Editing an antibody Fv against a bacterial GIY-YIG domain protein

The surface covered by this antibody lay near the C-terminus of a bacterial GIY-YIG domain-containing protein, where a polar helix ran into an extended, partly hydrophobic loop.

Target sequence: MSQWFIYMVRTAKGALYTGITTDVARRFSEHQAGAPKGARSLRGKGPLELVFSVETADRATASKLEWQIKQWPRRQKEALIRGDVILPVSSRDAGV

Starting Fv: VH: QVQLQESGPGLVKPSETLSLTCTVSGFSVSDYGWHWVRQAPGKGLEWLGVIDGGGLTGYNTPFTSRLTISVDTSKNQFSLKLSSVTAADTAVYYCARLYKSALDHWGQGTLVTVSS VL: EIVLTQSPDFQSVTPKEKVTITCRASQSVSLNLHWYQQKPDQSPKLLIKHASTLHSGIPSRFSGSGSGTDFTLTINSLEAEDAATYYCQQTNRYPLTFGQGTKLEIK

The two are predicted to dock like this:
């Protein structure tokens, strides 16, 4: 079973990008390298910083949390990065 | 200074709904994870659930069908409703703030007794 | 669910002695293990966060160590006001869980 992660990247100007992957180190390296594999929204916005990652139970949980976090205001994303909130990372805990 | 205060009825009849509110001062409820923990007389601490500033909730497994946690940002409060209570739900109920991955501030606690 | 098992359940101790309480997790919690003190009829109070970081305002006689699954709370010179029940707690994943508690009494 592949392990799924949710993660966040900060751009040089401080913008936050949320994504999911099976390999955070590889995906972050792709973002740093830019085209063709790096996300279009992150191209040219380096230096990039990986500021958050956590393993989730499965891809479905990661996708659901990604969709929810992308809708959060900036202050709530920063709270997650600081450890002031904890994501429910199993499908049973994702009663959000 | 951050202060948390639980409020609600101290006596609830079996099969009814236990309802508590935690009033927060010093910080916005939108900025942190907010937790409910209870302690039956003479027993240990039991985590019930959480709500955060993003609206995510999480409940401990035994309570998923009976527990609702909500937030009212205009009053800077969060609340607990536990339905279909029995004598086993008699406990001191605490609200607490998550800060840098630990529960750093706790309310004083309120005893709720479930009795006919 | 991550089960936290404390040892001992109860200890009667003499002032100024060193006290050690252990907490074992059923699976790794990394450094996301915290210690609380609860005196009779009071709310829990955070002592140690992230296994070893002393919370603000807590006396230096308290210390914590460990990572992964094995953790220790130490009181290096017990004082009378340290009589309380001590709990470990993990925040590595939901549901958050507490150890069963360790009650310390003064001889």
């Amino acid at each position: 079973m592949s392990q799924w992660f949710i993660y966040m990247v900060r751009t040089a100007k401080g913008a936050l990008y949320t994504g999911i992957t099976t390999d955070v180190a590889r995906r972050f390296s792709e973002h740093q390298a830019g085209a063709p594999k790096g996300a279009r929204s992150l191209r040219g916005k380096g230096p990039l910083e990986l500021v958050f990652s956590v393993e989730t139970a499965d891809r479905a949980t990661a996708s659901k949390l990604e969709w929810q976090i992308k809708q959060w205001p900036r202050r709530q994303k920063e709270a997650l990065i600081r450890g002031d909130v904890i994501l429910p990372v199993s499908s049973r805990d994702a009663g959000v | 200074q951050v202060q948390l205060q639980e409020s609600g009825p101290g006596l609830v009849k079996p099969s009814e709904t236990l309802s508590l509110t935690c009033t927060v001062s010093g910080f916005s409820v939108s900025d942190y994870g907010w937790h409910w923990v209870r302690q039956a007389p003479g027993k240990g601490l039991e985590w019930l659930g959480v709500i955060d500033g993003g609206g995510l909730t999480g409940y401990n497994t035994p309570f998923t069908s009976r527990l609702t946690i909500s937030v009212d940002t205009s009053k800077n409060q969060f609340s607990l409703k536990l339905s279909s209570v029995t004598a086993a739900d008699t406990a001191v109920y605490y609200c607490a703030r998550l800060y840098k991955s630990a529960l750093d501030h706790w309310g004083q606690g309120t005893l709720v007794t479930v009795s006919s | 669910e991550i089960v936290l098992t404390q040892s001992p359940d109860f200890q009667s101790v003499t002032p100024k002695e060193k006290v050690t309480i252990t907490c074992r997790a059923s699976q790794s919690v990394s450094l996301n293990l915290h210690w609380y003190q609860q005196k009779p009829d009071q709310s829990p109070k955070l002592l140690i966060k992230h296994a070893s970081t002393l919370h603000s305002g807590i006396p230096s006689r308290f210390s914590g160590s460990g990572s992964g699954t094995d953790f220790t709370l130490t009181i290096n010179s017990l004082e009378a006001e340290d009589a309380a029940t001590y709990y470990c707690q993990q925040t590595n994943r939901y549901p958050l869980t507490f150890g069963q508690g360790t009650k310390l009494e003064i001889k």

Structures and outcomes alike were computed, so a prediction settled each comparison, never an assay. Binder residues carry HC or LC for heavy or light chain and are numbered sequentially along each; unprefixed residues are the target's. Each design was made from, and compared with, the best so far, called the reference.

At the start, HC D31 formed a salt bridge with R75, and the HC G54 backbone hydrogen-bonded to Q76. Backbone groups of HC G33, HC K100 and HC S101 held the turn at G83 and D84. HC L98 lay across D84, V85 and I86, and LC Y94 covered I86 through P88.

The first design, HC Y32S, was predicted to be far worse than the reference. The tyrosine had rested against D84, and with serine the Fv could not be placed reliably. The position probably needed more bulk.

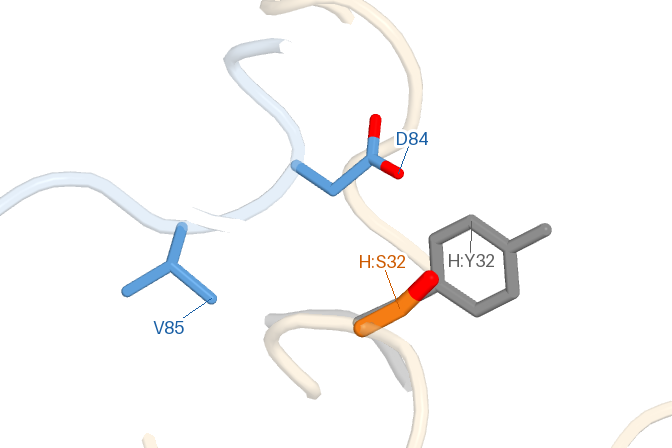
HC Y32S beside D84 and V85, with the old side chain in gray, the new one in orange and target residues in blue. Each close-up shows one of several predicted models, with close polar atoms joined by dashes; only those that persist from model to model count as bonds in the text.

Checked in silico, HC S30A with HC G53Y looked like a large downgrade. Both original residues had only grazed the helix, and no dependable pose emerged. A tyrosine may not have fitted near Q76, but that edit was never tested alone.

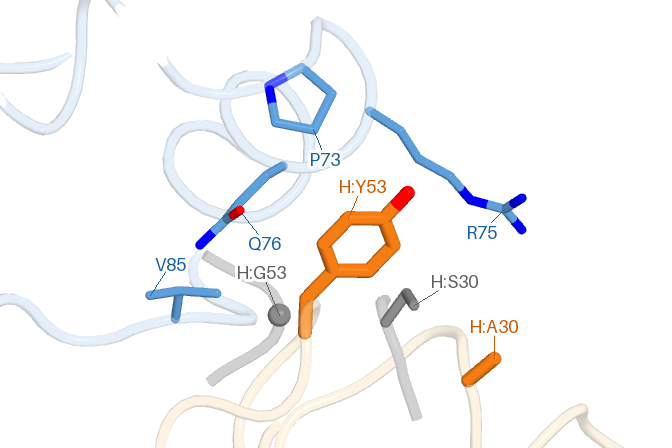
HC G53Y and HC S30A with P73, R75, Q76 and V85.

Judged against the reference, HC S30A with LC Y94S left predicted binding about the same. The tyrosine had bonded to the I86 backbone and contacted I86, L87, P88 and D93; serine offered just a hydrogen bond to D93. HC G54 also lost Q76, and LC T91 lost I86, so the contacts hardly explained the tie. Tolerance of HC S30A here pointed to HC G53Y in the previous failure. Neither edit was kept.

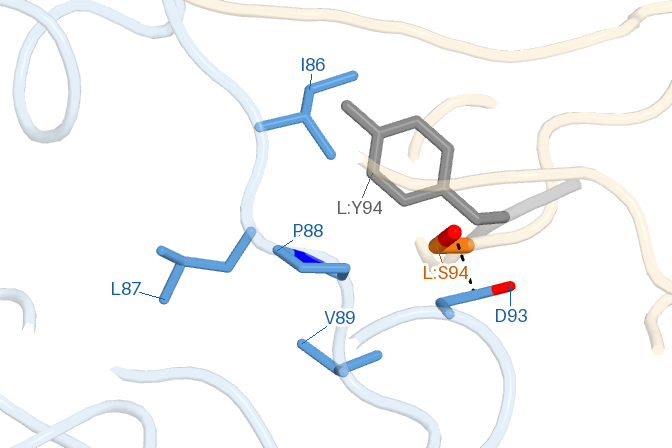
LC Y94S with I86 through V89 and D93.

HC G54D with HC L98N came out far worse in the prediction, without a trustworthy pose. One edit put a charge on a flexible turn that had bonded to Q76, and the other set a polar amide where leucine had covered V85 and I86. Either could have been responsible.

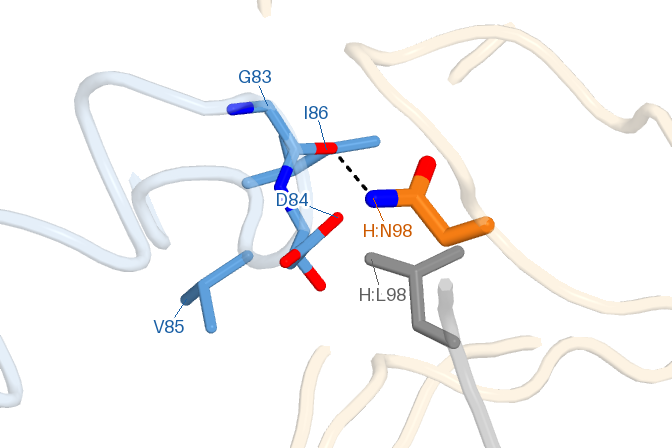
HC L98N with G83 through I86.

Modelled together, HC L98N and HC S101T looked like a downgrade. The serine had shared a backbone hydrogen bond with G83, but the new pose was too uncertain to read. Since threonine can make the same bond, I suspected the loss of the leucine's packing.

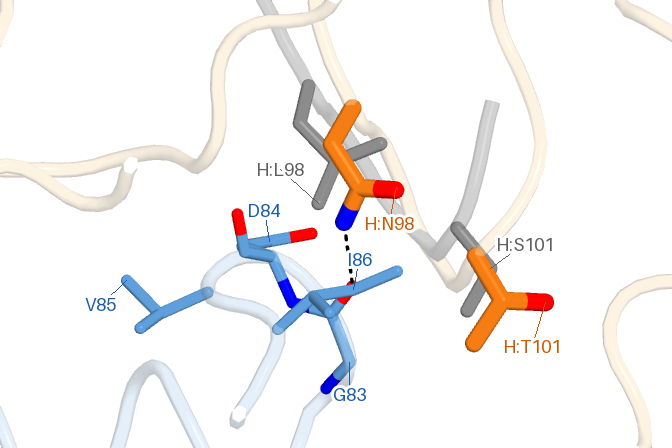
HC L98N and HC S101T with G83 through I86.

Against the reference, HC D31S diminished predicted binding. The salt bridge to R75 disappeared, serine merely brushed A79 and D84, and HC G54 lost its bond to Q76. The carboxylate apparently helped tether the Fv to the helix.

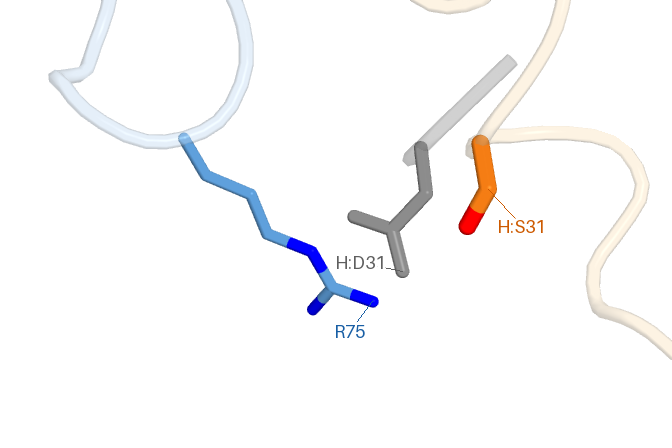
HC D31S beside R75.

HC G58V with HC K100Q was computed to be far better, and this design became the reference. The contacts offered little explanation: valine, like glycine, scarcely reached D93, glutamine kept the backbone bond to D84, and LC Y94 slipped off L87. Removing a positive charge near R82 or stiffening the binder's loop might have helped, but neither edit could be credited alone.

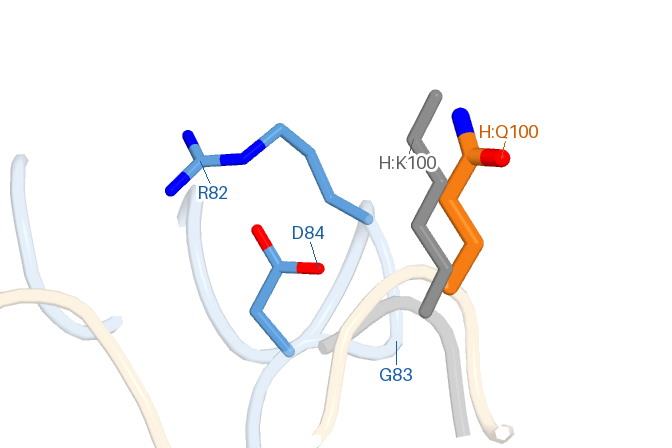
HC K100Q with R82, G83 and D84.

In silico, HC G53Q with HC L98E looked like a severe downgrade and gave no reliable pose. Glutamine added bulk near Q76, while glutamate put a negative charge where leucine had met acidic D84 and hydrophobic V85 and I86. Crowding and repulsion were both plausible.

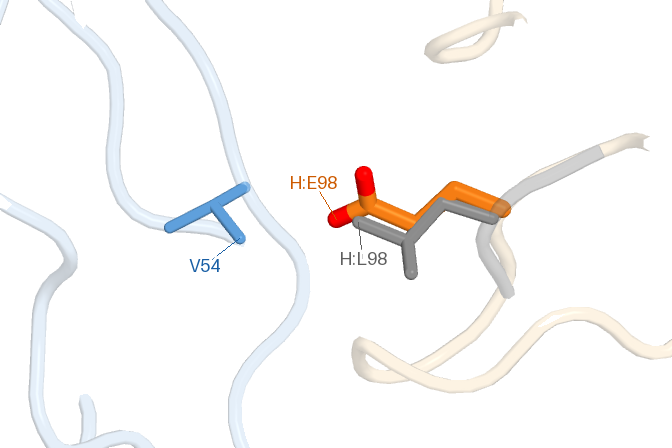
HC L98E with V54, the old binder laid onto the new pose.

Relative to the reference, HC G33L with HC L98D greatly weakened predicted binding, again leaving the placement uncertain. The glycine had come close enough to D84 for a bond between backbones, an approach that leucine might obstruct. Aspartate presumably suited the hydrophobic patch no better than glutamate had.

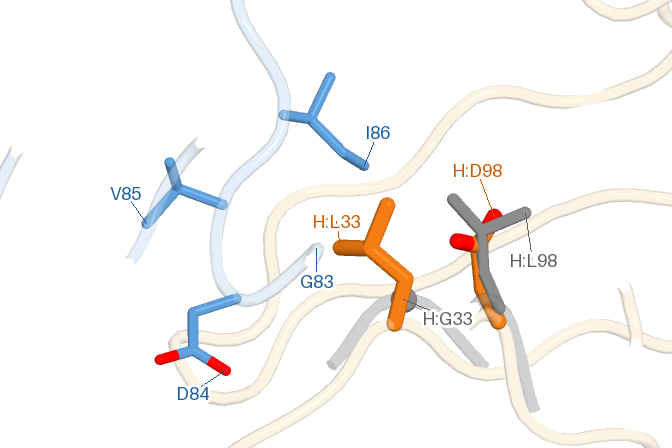
HC G33L and HC L98D with G83 through I86, the old binder laid onto the new pose.

HC S101T alone was predicted to be better and was carried into the reference. Threonine kept the backbone bond to G83 and also packed against it, plausibly because its extra methyl could approach a residue with no side chain. HC D52 gained a hydrogen bond to Q76 and HC Q100 a backbone bond to G83, although LC L96 lost contact with I86. This suggested that HC L98N had spoiled their earlier pairing.

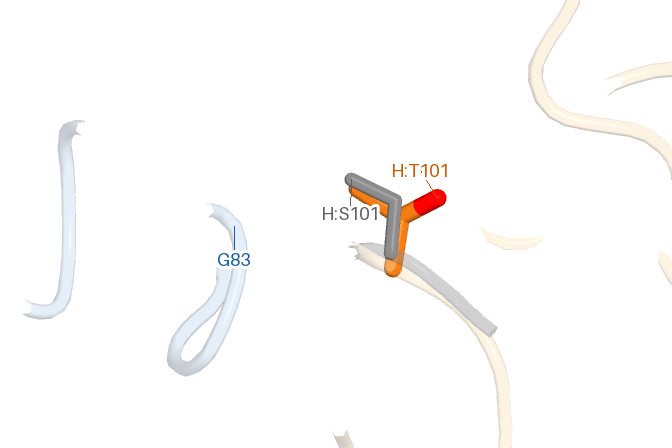
HC S101T beside G83.

When modelled, LC Y94D looked like a step down. Aspartate stayed against P88 but traded the I86 contacts for hydrogen bonds to V89 and S90. HC V50 and HC V58 picked up packing on the loop, while HC L98 lost I86 and HC T101 stopped packing against G83. Serine had been tolerated here in an earlier background, so the charge, near D93, may have mattered more than the missing ring.

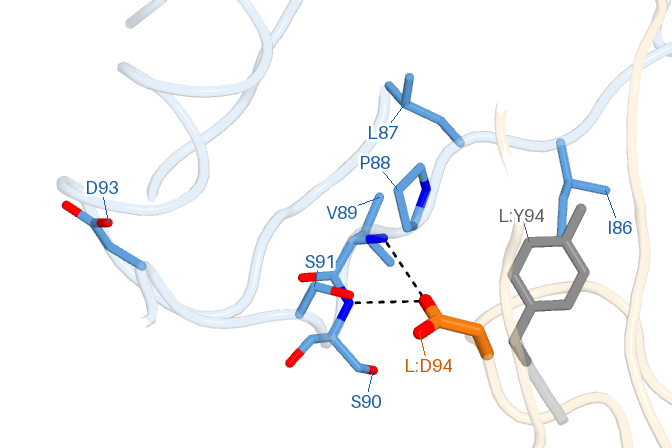
LC Y94D with I86 through S91 and D93.

Judged against the reference, HC D52G with HC T101Q sharply reduced predicted binding. The aspartate's contacts with Q76 and V85 vanished, and the Fv adopted a different pose, with the glutamine against F52 and bonded to the S53 backbone. Those contacts apparently made a poor substitute for the hold on G83 and the helix.

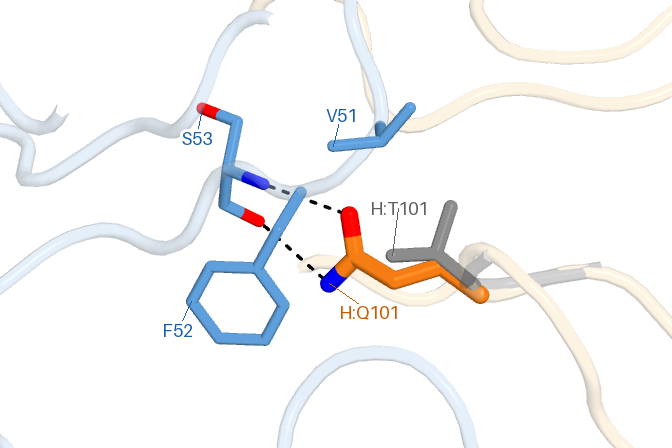
HC T101Q with V51, F52 and S53, the old binder laid onto the new pose.

HC Y32K with LC Y94L was computed to be far worse. Lysine gained a salt bridge to D84 but sat close to the like charge of R82. Leucine preserved packing on I86 and P88 without the tyrosine's hydrogen bond, and HC Q100 lost its bond to G83. Repulsion and lost bonds could both have contributed.

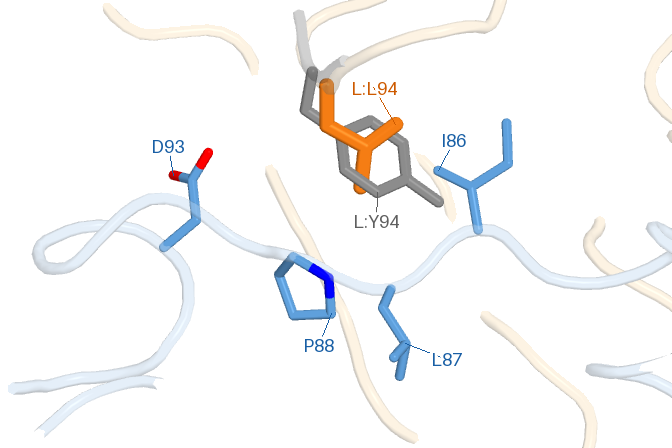
LC Y94L with I86, L87, P88 and D93.

Checked in silico, HC S30L with HC Y32F looked like a wash and was not kept. Leucine added packing against R75, and phenylalanine lay on D84 as tyrosine had. Alongside the serine and lysine results, this suggested that the ring mattered at HC position 32 and its hydroxyl much less.

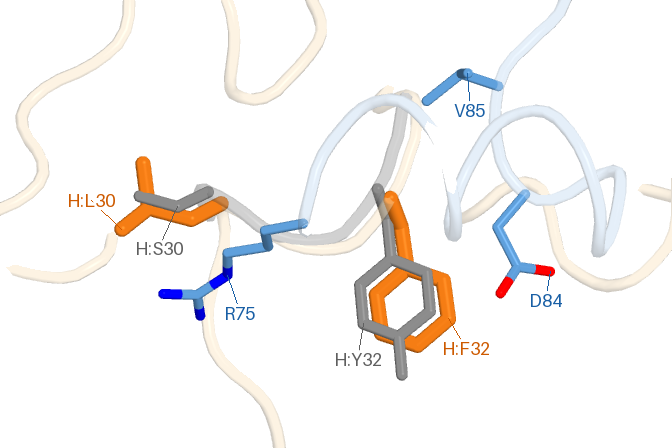
HC Y32F and HC S30L with R75, D84 and V85.

Compared with the reference, HC Q100Y with HC T101Q gave much poorer predicted binding. The backbone bonds to G83 and D84 survived, tyrosine reached R82, and LC L96 regained I86. Only the bond from HC D52 to Q76 was lost, which hardly accounted for so large a drop.

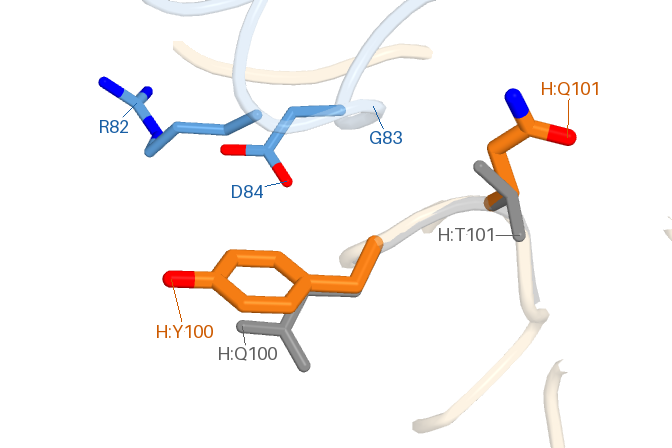
HC Q100Y and HC T101Q with R82, G83 and D84.

The best design overall carried HC G58V, HC K100Q and HC S101T. It was predicted to be far better than the start, with a confidently modelled interface.

Final Fv: VH: QVQLQESGPGLVKPSETLSLTCTVSGFSVSDYGWHWVRQAPGKGLEWLGVIDGGGLTVYNTPFTSRLTISVDTSKNQFSLKLSSVTAADTAVYYCARLYQTALDHWGQGTLVTVSS VL: EIVLTQSPDFQSVTPKEKVTITCRASQSVSLNLHWYQQKPDQSPKLLIKHASTLHSGIPSRFSGSGSGTDFTLTINSLEAEDAATYYCQQTNRYPLTFGQGTKLEIK

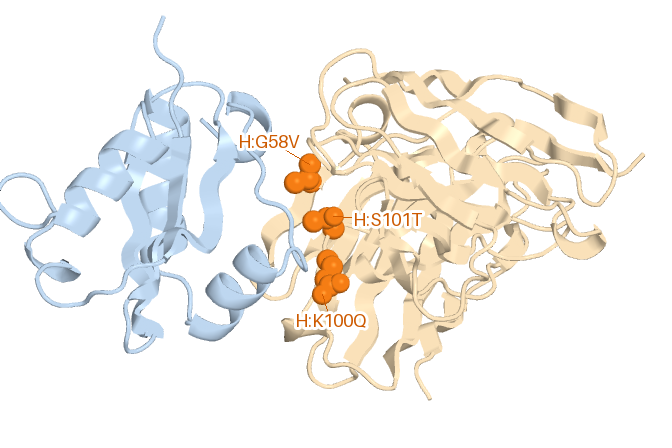
The whole final complex, with the target pale blue, the binder pale orange and side chains that differ from the start as orange spheres.

The predictions favored a binder that held G83 and D84 through the backbones of HC G33, HC Q100 and HC T101 and covered the hydrophobic stretch beyond. That meant leucine at HC 98, an aromatic ring at HC 32, threonine at HC 101, and valine at HC 58 paired with glutamine at HC 100. On the helix, they favored HC D31 opposite R75, with HC D52 bonding to Q76. LC Y94 covered I86 and P88, though serine was tolerated there.

Serine at HC 31 or HC 32 and aspartate at LC 94 were each disfavored alone. On the weaker evidence of paired edits, the predictions also argued against polar or acidic residues at HC 98, lysine at HC 32, glutamine at HC 101, and replacing the glycines at HC 33, HC 53 and HC 54.